The target is a putative nitroreductase from Gordonia.

Target sequence: MHELISQRWSARGYDAEATVSVDEVTEILDAGRWAPTWGRMQPVRFVVGLRGDETFDALTATLNRGNTTWAPAAGALILLCTTDDPSDPKPDLYGGVDLGLALAQMILQCGALGLNGHPLAGFDKDSARTAFGIPADKKPLAMLAVGHLADPSTLSEKIRDRDAEPRERLPLDEVAFSGHWGEPFRAGPPAG

Starting minibinder sequence: GEKERKAIIDEMLDVADAAVEVLEANANDDETKQLLKDMKKLKNQVTDMSEMGNISEAPVKAATKKGIVLLKKFLKKFPGEPAAKALLKKLQ

All structures and effects described here come from computation, and none was measured in the lab.

## Mutant 1: S50Y

What does tyrosine do at S50, in the binder's second helix?

Prediction: S50Y gives a large predicted loss. The serine hydrogen-bonds to the backbone of target R65 and G66, while its own backbone bonds to target N64. With tyrosine, no reliable bound structure emerges, suggesting that the ring lacks room.

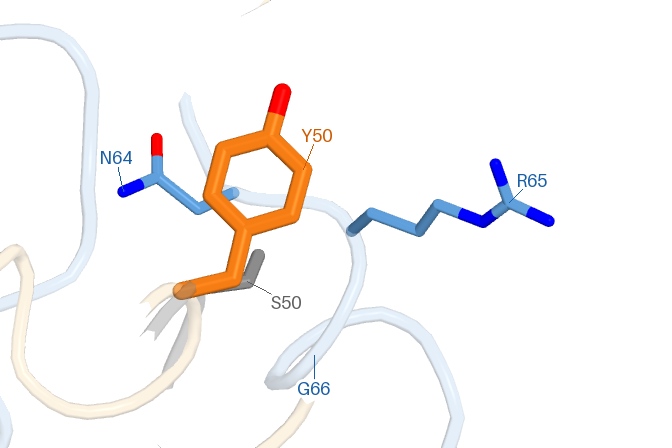
S50Y beside target N64, R65 and G66, with the old side chain gray, the new one orange and target residues blue. Here and below, any dashes link polar atoms that lie close in one sampled model; only those that persist from model to model count as bonds in the text.

## Mutant 2: D14E + S50H

How about histidine there, with a longer acid in helix 1?

Prediction: Computed binding goes down sharply with D14E + S50H. Binder D14 normally forms a salt bridge with target R65. The mutant cannot be placed with confidence, and neither substitution can be blamed alone.

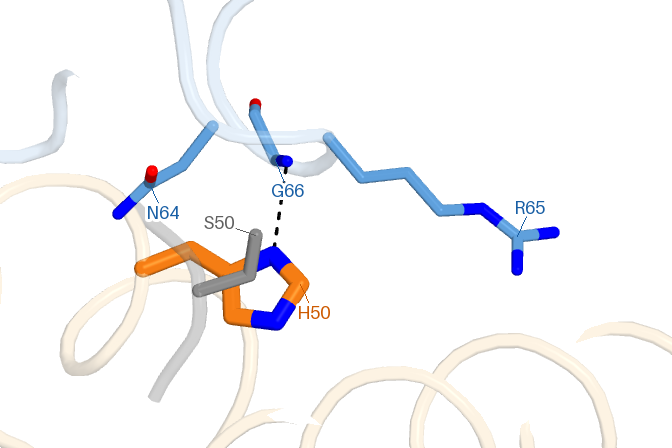
S50H beside target N64, R65 and G66.

## Mutant 3: S50L + M52Y

What if leucine takes position 50 and tyrosine replaces a nearby methionine?

Prediction: S50L + M52Y is predicted to diminish binding. Binder M52 only grazes target A121 and G122, and the mutant's placement is uncertain. Leucine cannot make serine's side-chain hydrogen bonds, which may contribute.

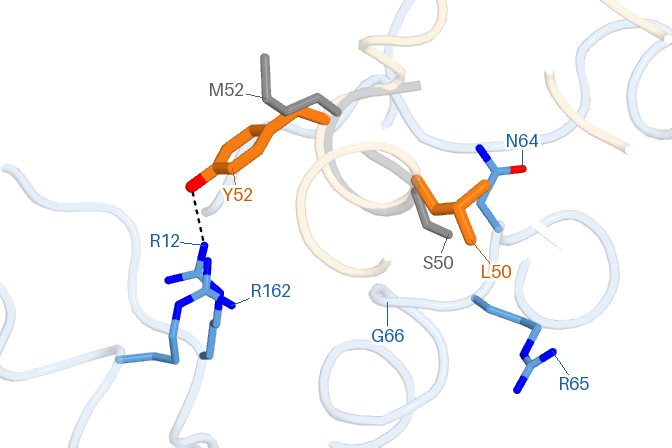
S50L + M52Y with target R12, N64, R65, G66 and R162.

## Mutant 4: G53D

Does an acid suit the binder loop after helix 2?

Prediction: G53D brings a predicted loss. Glycine hardly meets the target, whereas aspartate rests against target A121 and forms a salt bridge with target K125. Backbone hydrogen bonds also rearrange: new ones appear, but binder S50 loses its bond to target N64, and binder E51 its bond to target G122. That disturbance may outweigh the additions.

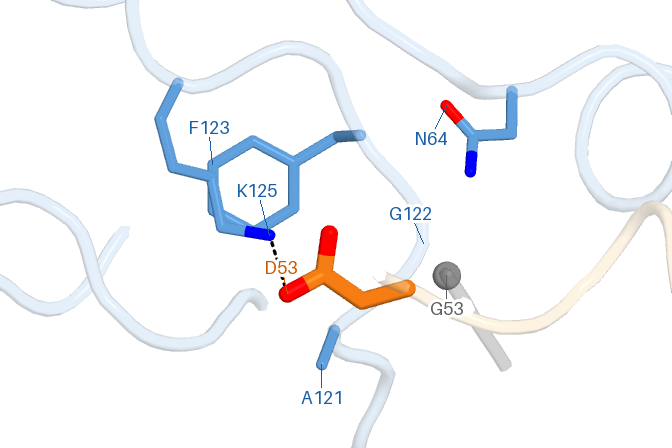
G53D with target N64, A121, G122, F123 and K125.

## Mutant 5: M52A

What happens when the methionine ending helix 2 shrinks to alanine?

Prediction: Computed binding goes up, and M52A becomes the running best. Either residue only brushes target A121 and G122, so the contacts do not explain the gain.

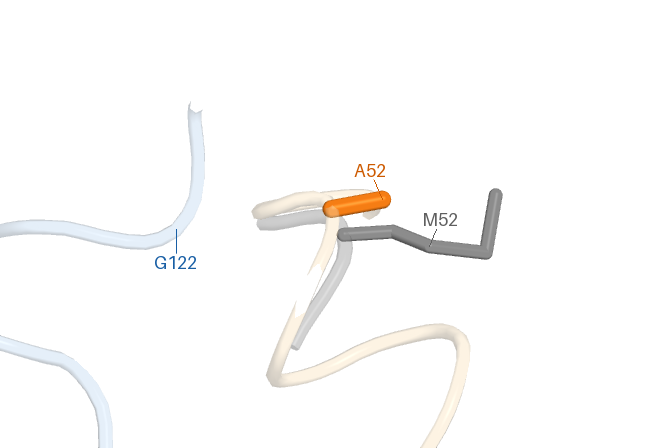
M52A beside target G122.

## Mutant 6: S50T

Can threonine, which keeps a hydroxyl, stand in for binder S50?

Prediction: S50T is a predicted loss against the running best. Hydrogen bonds with target N64 and G66 persist. Elsewhere, binder K6 gains contact with target D124, while binder D10 loses its packing against target R65. The extra methyl may nudge the binder aside.

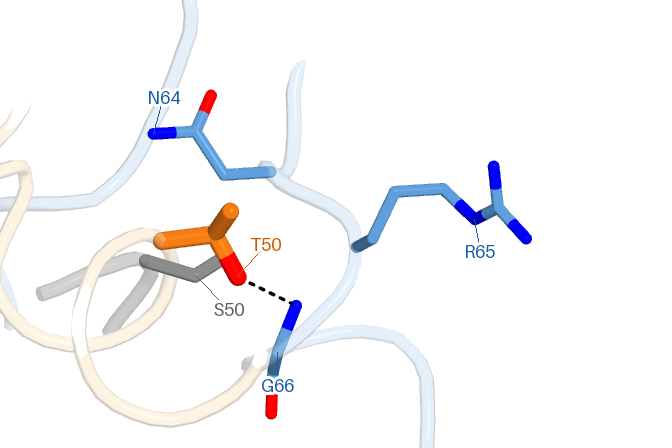
S50T with target N64, R65 and G66.

## Mutant 7: D10A

How does trimming an aspartate in helix 1 play out?

Prediction: D10A is predicted to diminish binding. Aspartate lies against target R65, which alanine scarcely reaches. Binder D17 gains a salt bridge to that arginine, apparently without making up the difference.

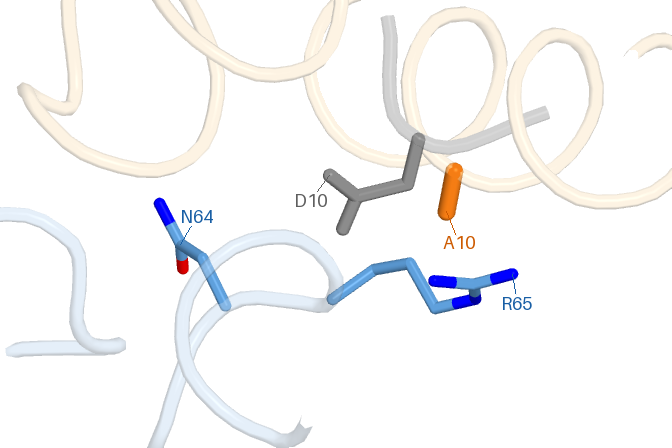
D10A near target N64 and R65.

## Mutant 8: D17W + G53F

What about aromatic rings in helix 1 and the loop after helix 2?

Prediction: D17W + G53F produces a large predicted loss. Binder D17 only skims target K158, as binder G53 does target N64, A121 and G122. The mutant has no dependable bound arrangement. Crowding is plausible, but either ring could be responsible.

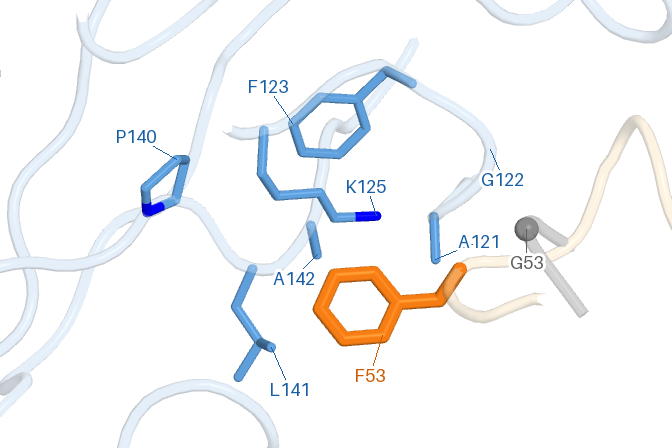
G53F laid onto the earlier design's pose, near target residues including A121, G122, F123 and K125.

## Mutant 9: L13I + I55Y

How does isoleucine in helix 1 fare alongside tyrosine farther along that loop?

Prediction: L13I + I55Y is predicted to boost binding and joins M52A in the running best. Binder I13 nestles against target R65, which leucine only grazed. Binder Y55 hydrogen-bonds to target N64, where isoleucine had no lasting contact. Either or both could supply the gain.

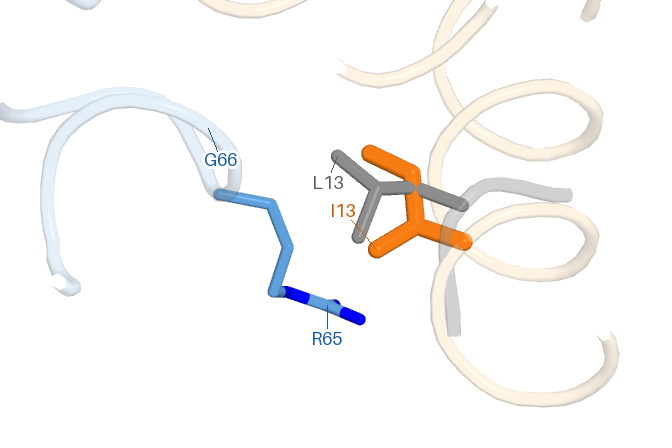
L13I beside target R65 and G66.

## Mutant 10: D14R

What does reversing the charge at binder position 14 do?

Prediction: With D14R, computed binding goes down. The salt bridge to target R65 disappears, and the new arginine makes little contact with it, as expected of like charges.

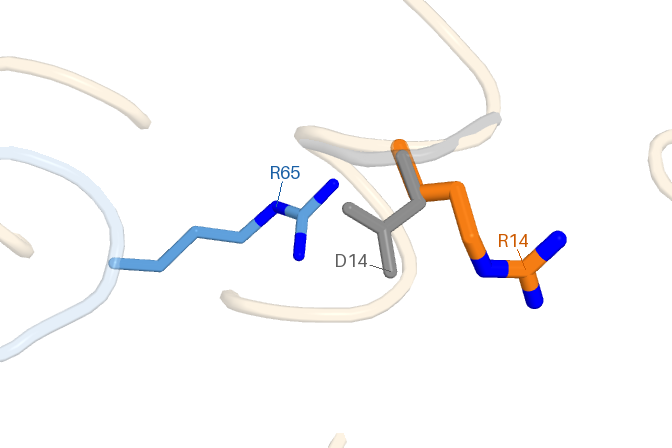
D14R beside target R65.

## Mutant 11: E24K

And a charge reversal farther along helix 1?

Prediction: E24K leaves computed binding about the same and is not kept. Lysine forms a salt bridge with target E157, where glutamate had no steady partner. An added charge pair does not automatically help.

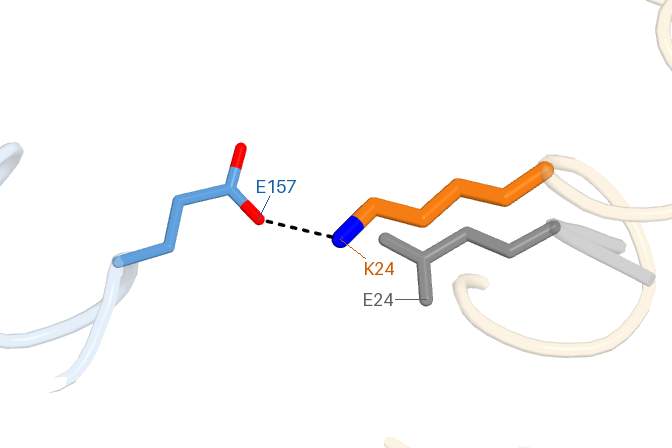
E24K beside target E157.

## Mutant 12: D14H

Can histidine serve in place of binder D14?

Prediction: D14H yields a predicted loss. A hydrogen bond to target R65 replaces the salt bridge, and binder S50 loses its bond to that arginine's backbone. Together with D14R, this suggests that negative charge matters here.

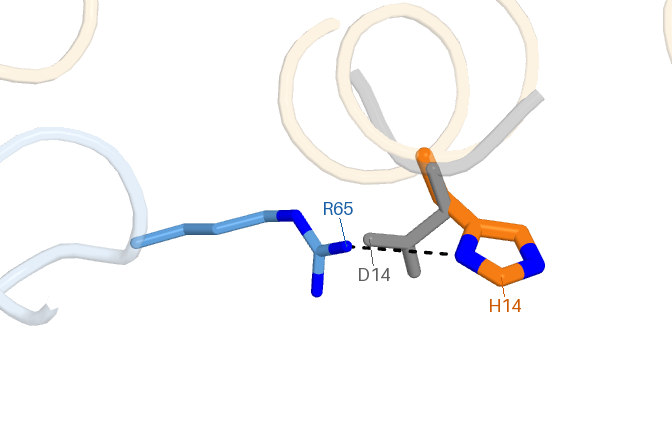
D14H beside target R65.

## Mutant 13: S50N + G53T

How do modest polar side chains fare at binder positions 50 and 53?

Prediction: S50N + G53T is predicted to diminish binding greatly. The modelled complex is too uncertain to read new contacts. Both residues grow, which fits the idea of limited space near target N64, though their effects cannot be separated.

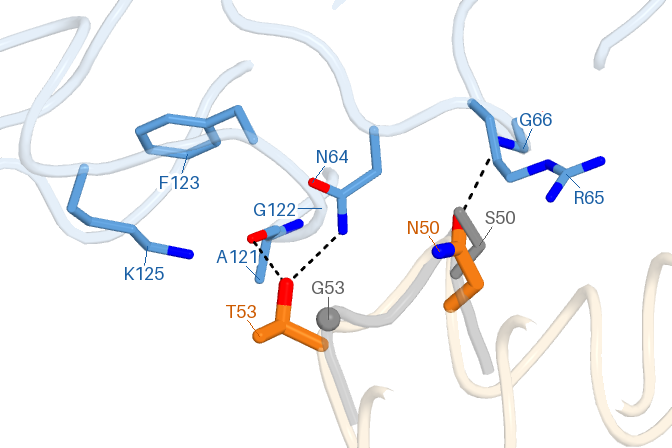
S50N + G53T with target residues including N64, R65, G66 and G122.

## Mutant 14: K43D

What if a lysine in helix 2 becomes aspartate?

Prediction: K43D delivers a large predicted gain and enters the running best. The lysine sat near target K158, positive against positive, and aspartate turns that likely repulsion into a salt bridge. Other links appear too: binder D17 pairs with target R65, binder K40 pairs with target E157, and binder N44 hydrogen-bonds to target R162. Relieving the repulsion seems to let the surrounding surface settle.

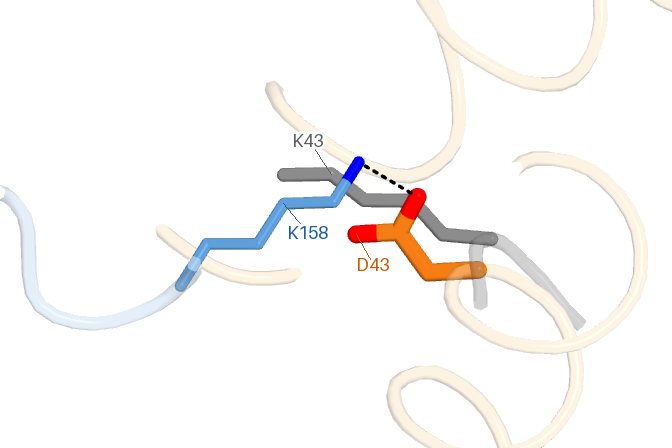
K43D beside target K158.

## Mutant 15: E51D

Does the length of the acid at position 51, in helix 2, matter?

Prediction: Computed binding goes down steeply with E51D. Glutamate forms salt bridges with target R12 and R162. Aspartate, apparently too short, keeps R12 but loses R162 and the packing against target G66. Binder N44 and T47 also lose contacts with target R162, and binder D17 its bridge to target R65.

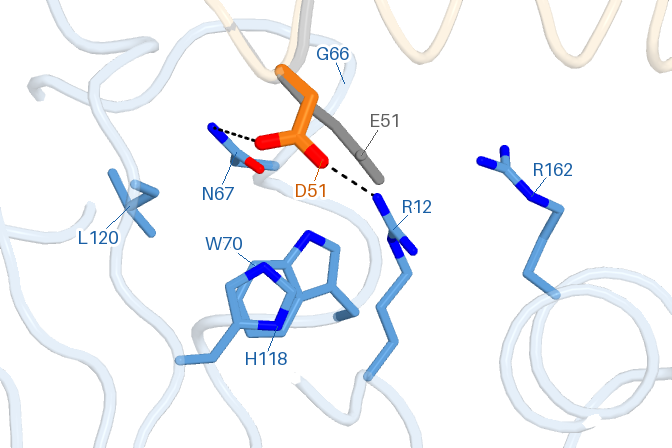
E51D with target residues including R12, G66, N67 and R162.

## Mutant 16: A83K

What does a lysine do in the binder's fourth helix?

Prediction: A83K leaves predicted binding essentially unchanged and is not carried forward. Neither side chain has a persistent contact with the target.

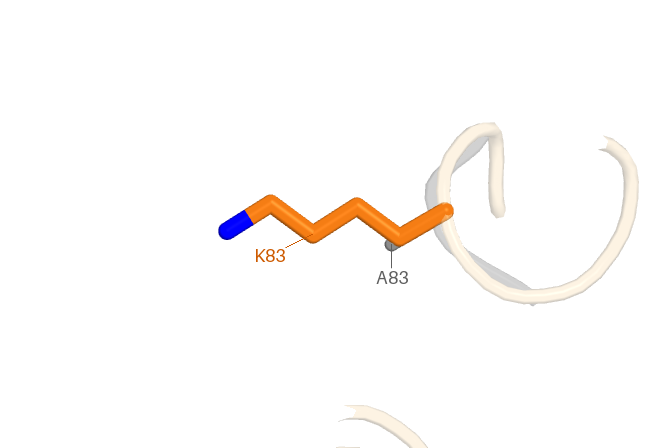
A83K, with no target residue close enough to draw.

## Mutant 17: T47Y

Does a tyrosine suit position 47 in helix 2?

Prediction: T47Y is a predicted loss. Threonine hydrogen-bonds to target K158 and lies against it and target R162. Tyrosine bonds to target R65 instead and touches target G66 and K158, giving up R162. Binder K40 also loses its bridge to target E157, so the ring may unsettle this charged network.

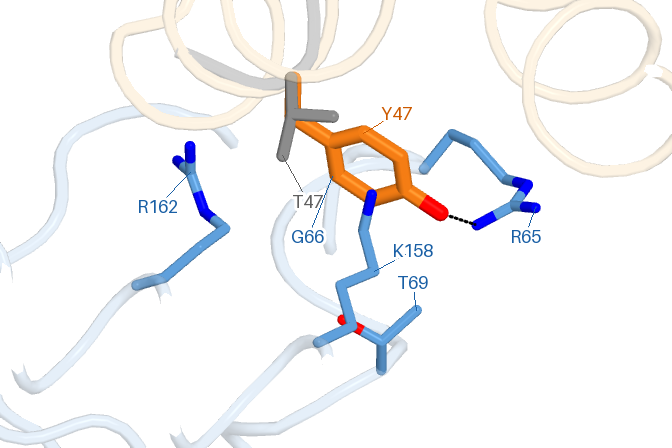
T47Y with target R65, G66, T69, K158 and R162.

## Mutant 18: E51Q

What if binder position 51 keeps its length but becomes neutral?

Prediction: E51Q is predicted to diminish binding. Glutamine stays against target G66 and N67 and hydrogen-bonds to target R12, but forms no salt bridges. Binder D17, N44 and T47 lose the same interactions as with E51D, although N44 now rests against target R162. Both reach and charge appear to count.

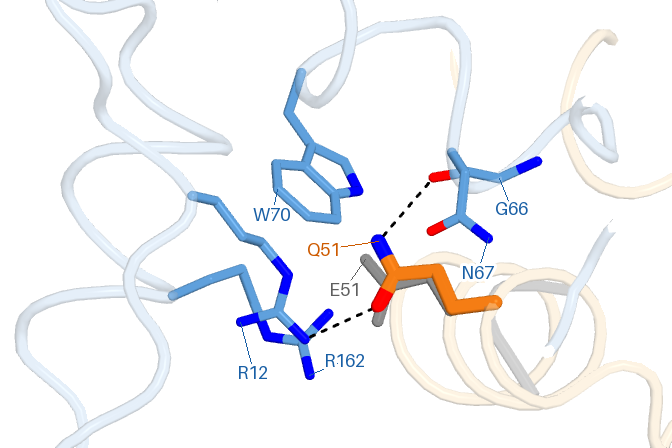
E51Q with target R12, G66, N67, W70 and R162.

## What this target wants

The best design overall carries L13I + K43D + M52A + I55Y, a large predicted gain over the start.

Final sequence: GEKERKAIIDEMIDVADAAVEVLEANANDDETKQLLKDMKKLDNQVTDMSEAGNYSEAPVKAATKKGIVLLKKFLKKFPGEPAAKALLKKLQ

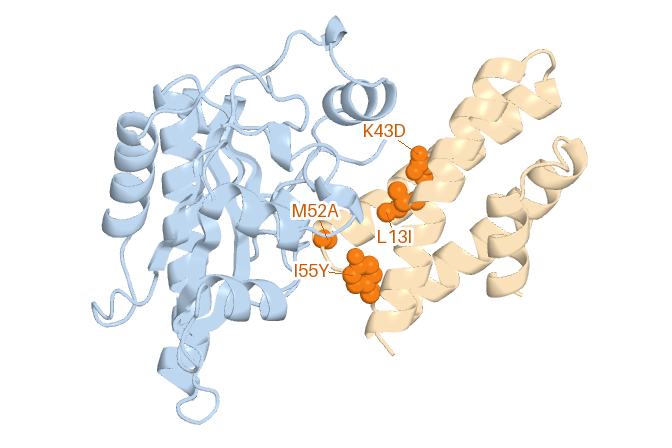
The final complex, with the target pale blue, the binder pale orange and side chains that differ from the start as orange spheres.

The predictions favor acids facing the target's positive R12, R65, K158 and R162. On the binder, that means glutamate at 51 to span target R12 and R162, aspartate at 43 opposite target K158, and aspartates at 10 and 14 beside target R65. Binder D17 and D48 add modelled salt bridges, though neither is varied alone.

Small residues are favored nearby on the binder: threonine at 47, serine at 50 against the target backbone, alanine at 52 and glycine at 53. Isoleucine at 13 and tyrosine at 55 are supported only as a pair.

The predictions argue against enlarging binder positions 47, 50 or 53, shortening or neutralizing E51, and placing positive charge at 14 or 43. A new contact is best judged by what happens to the contacts around it.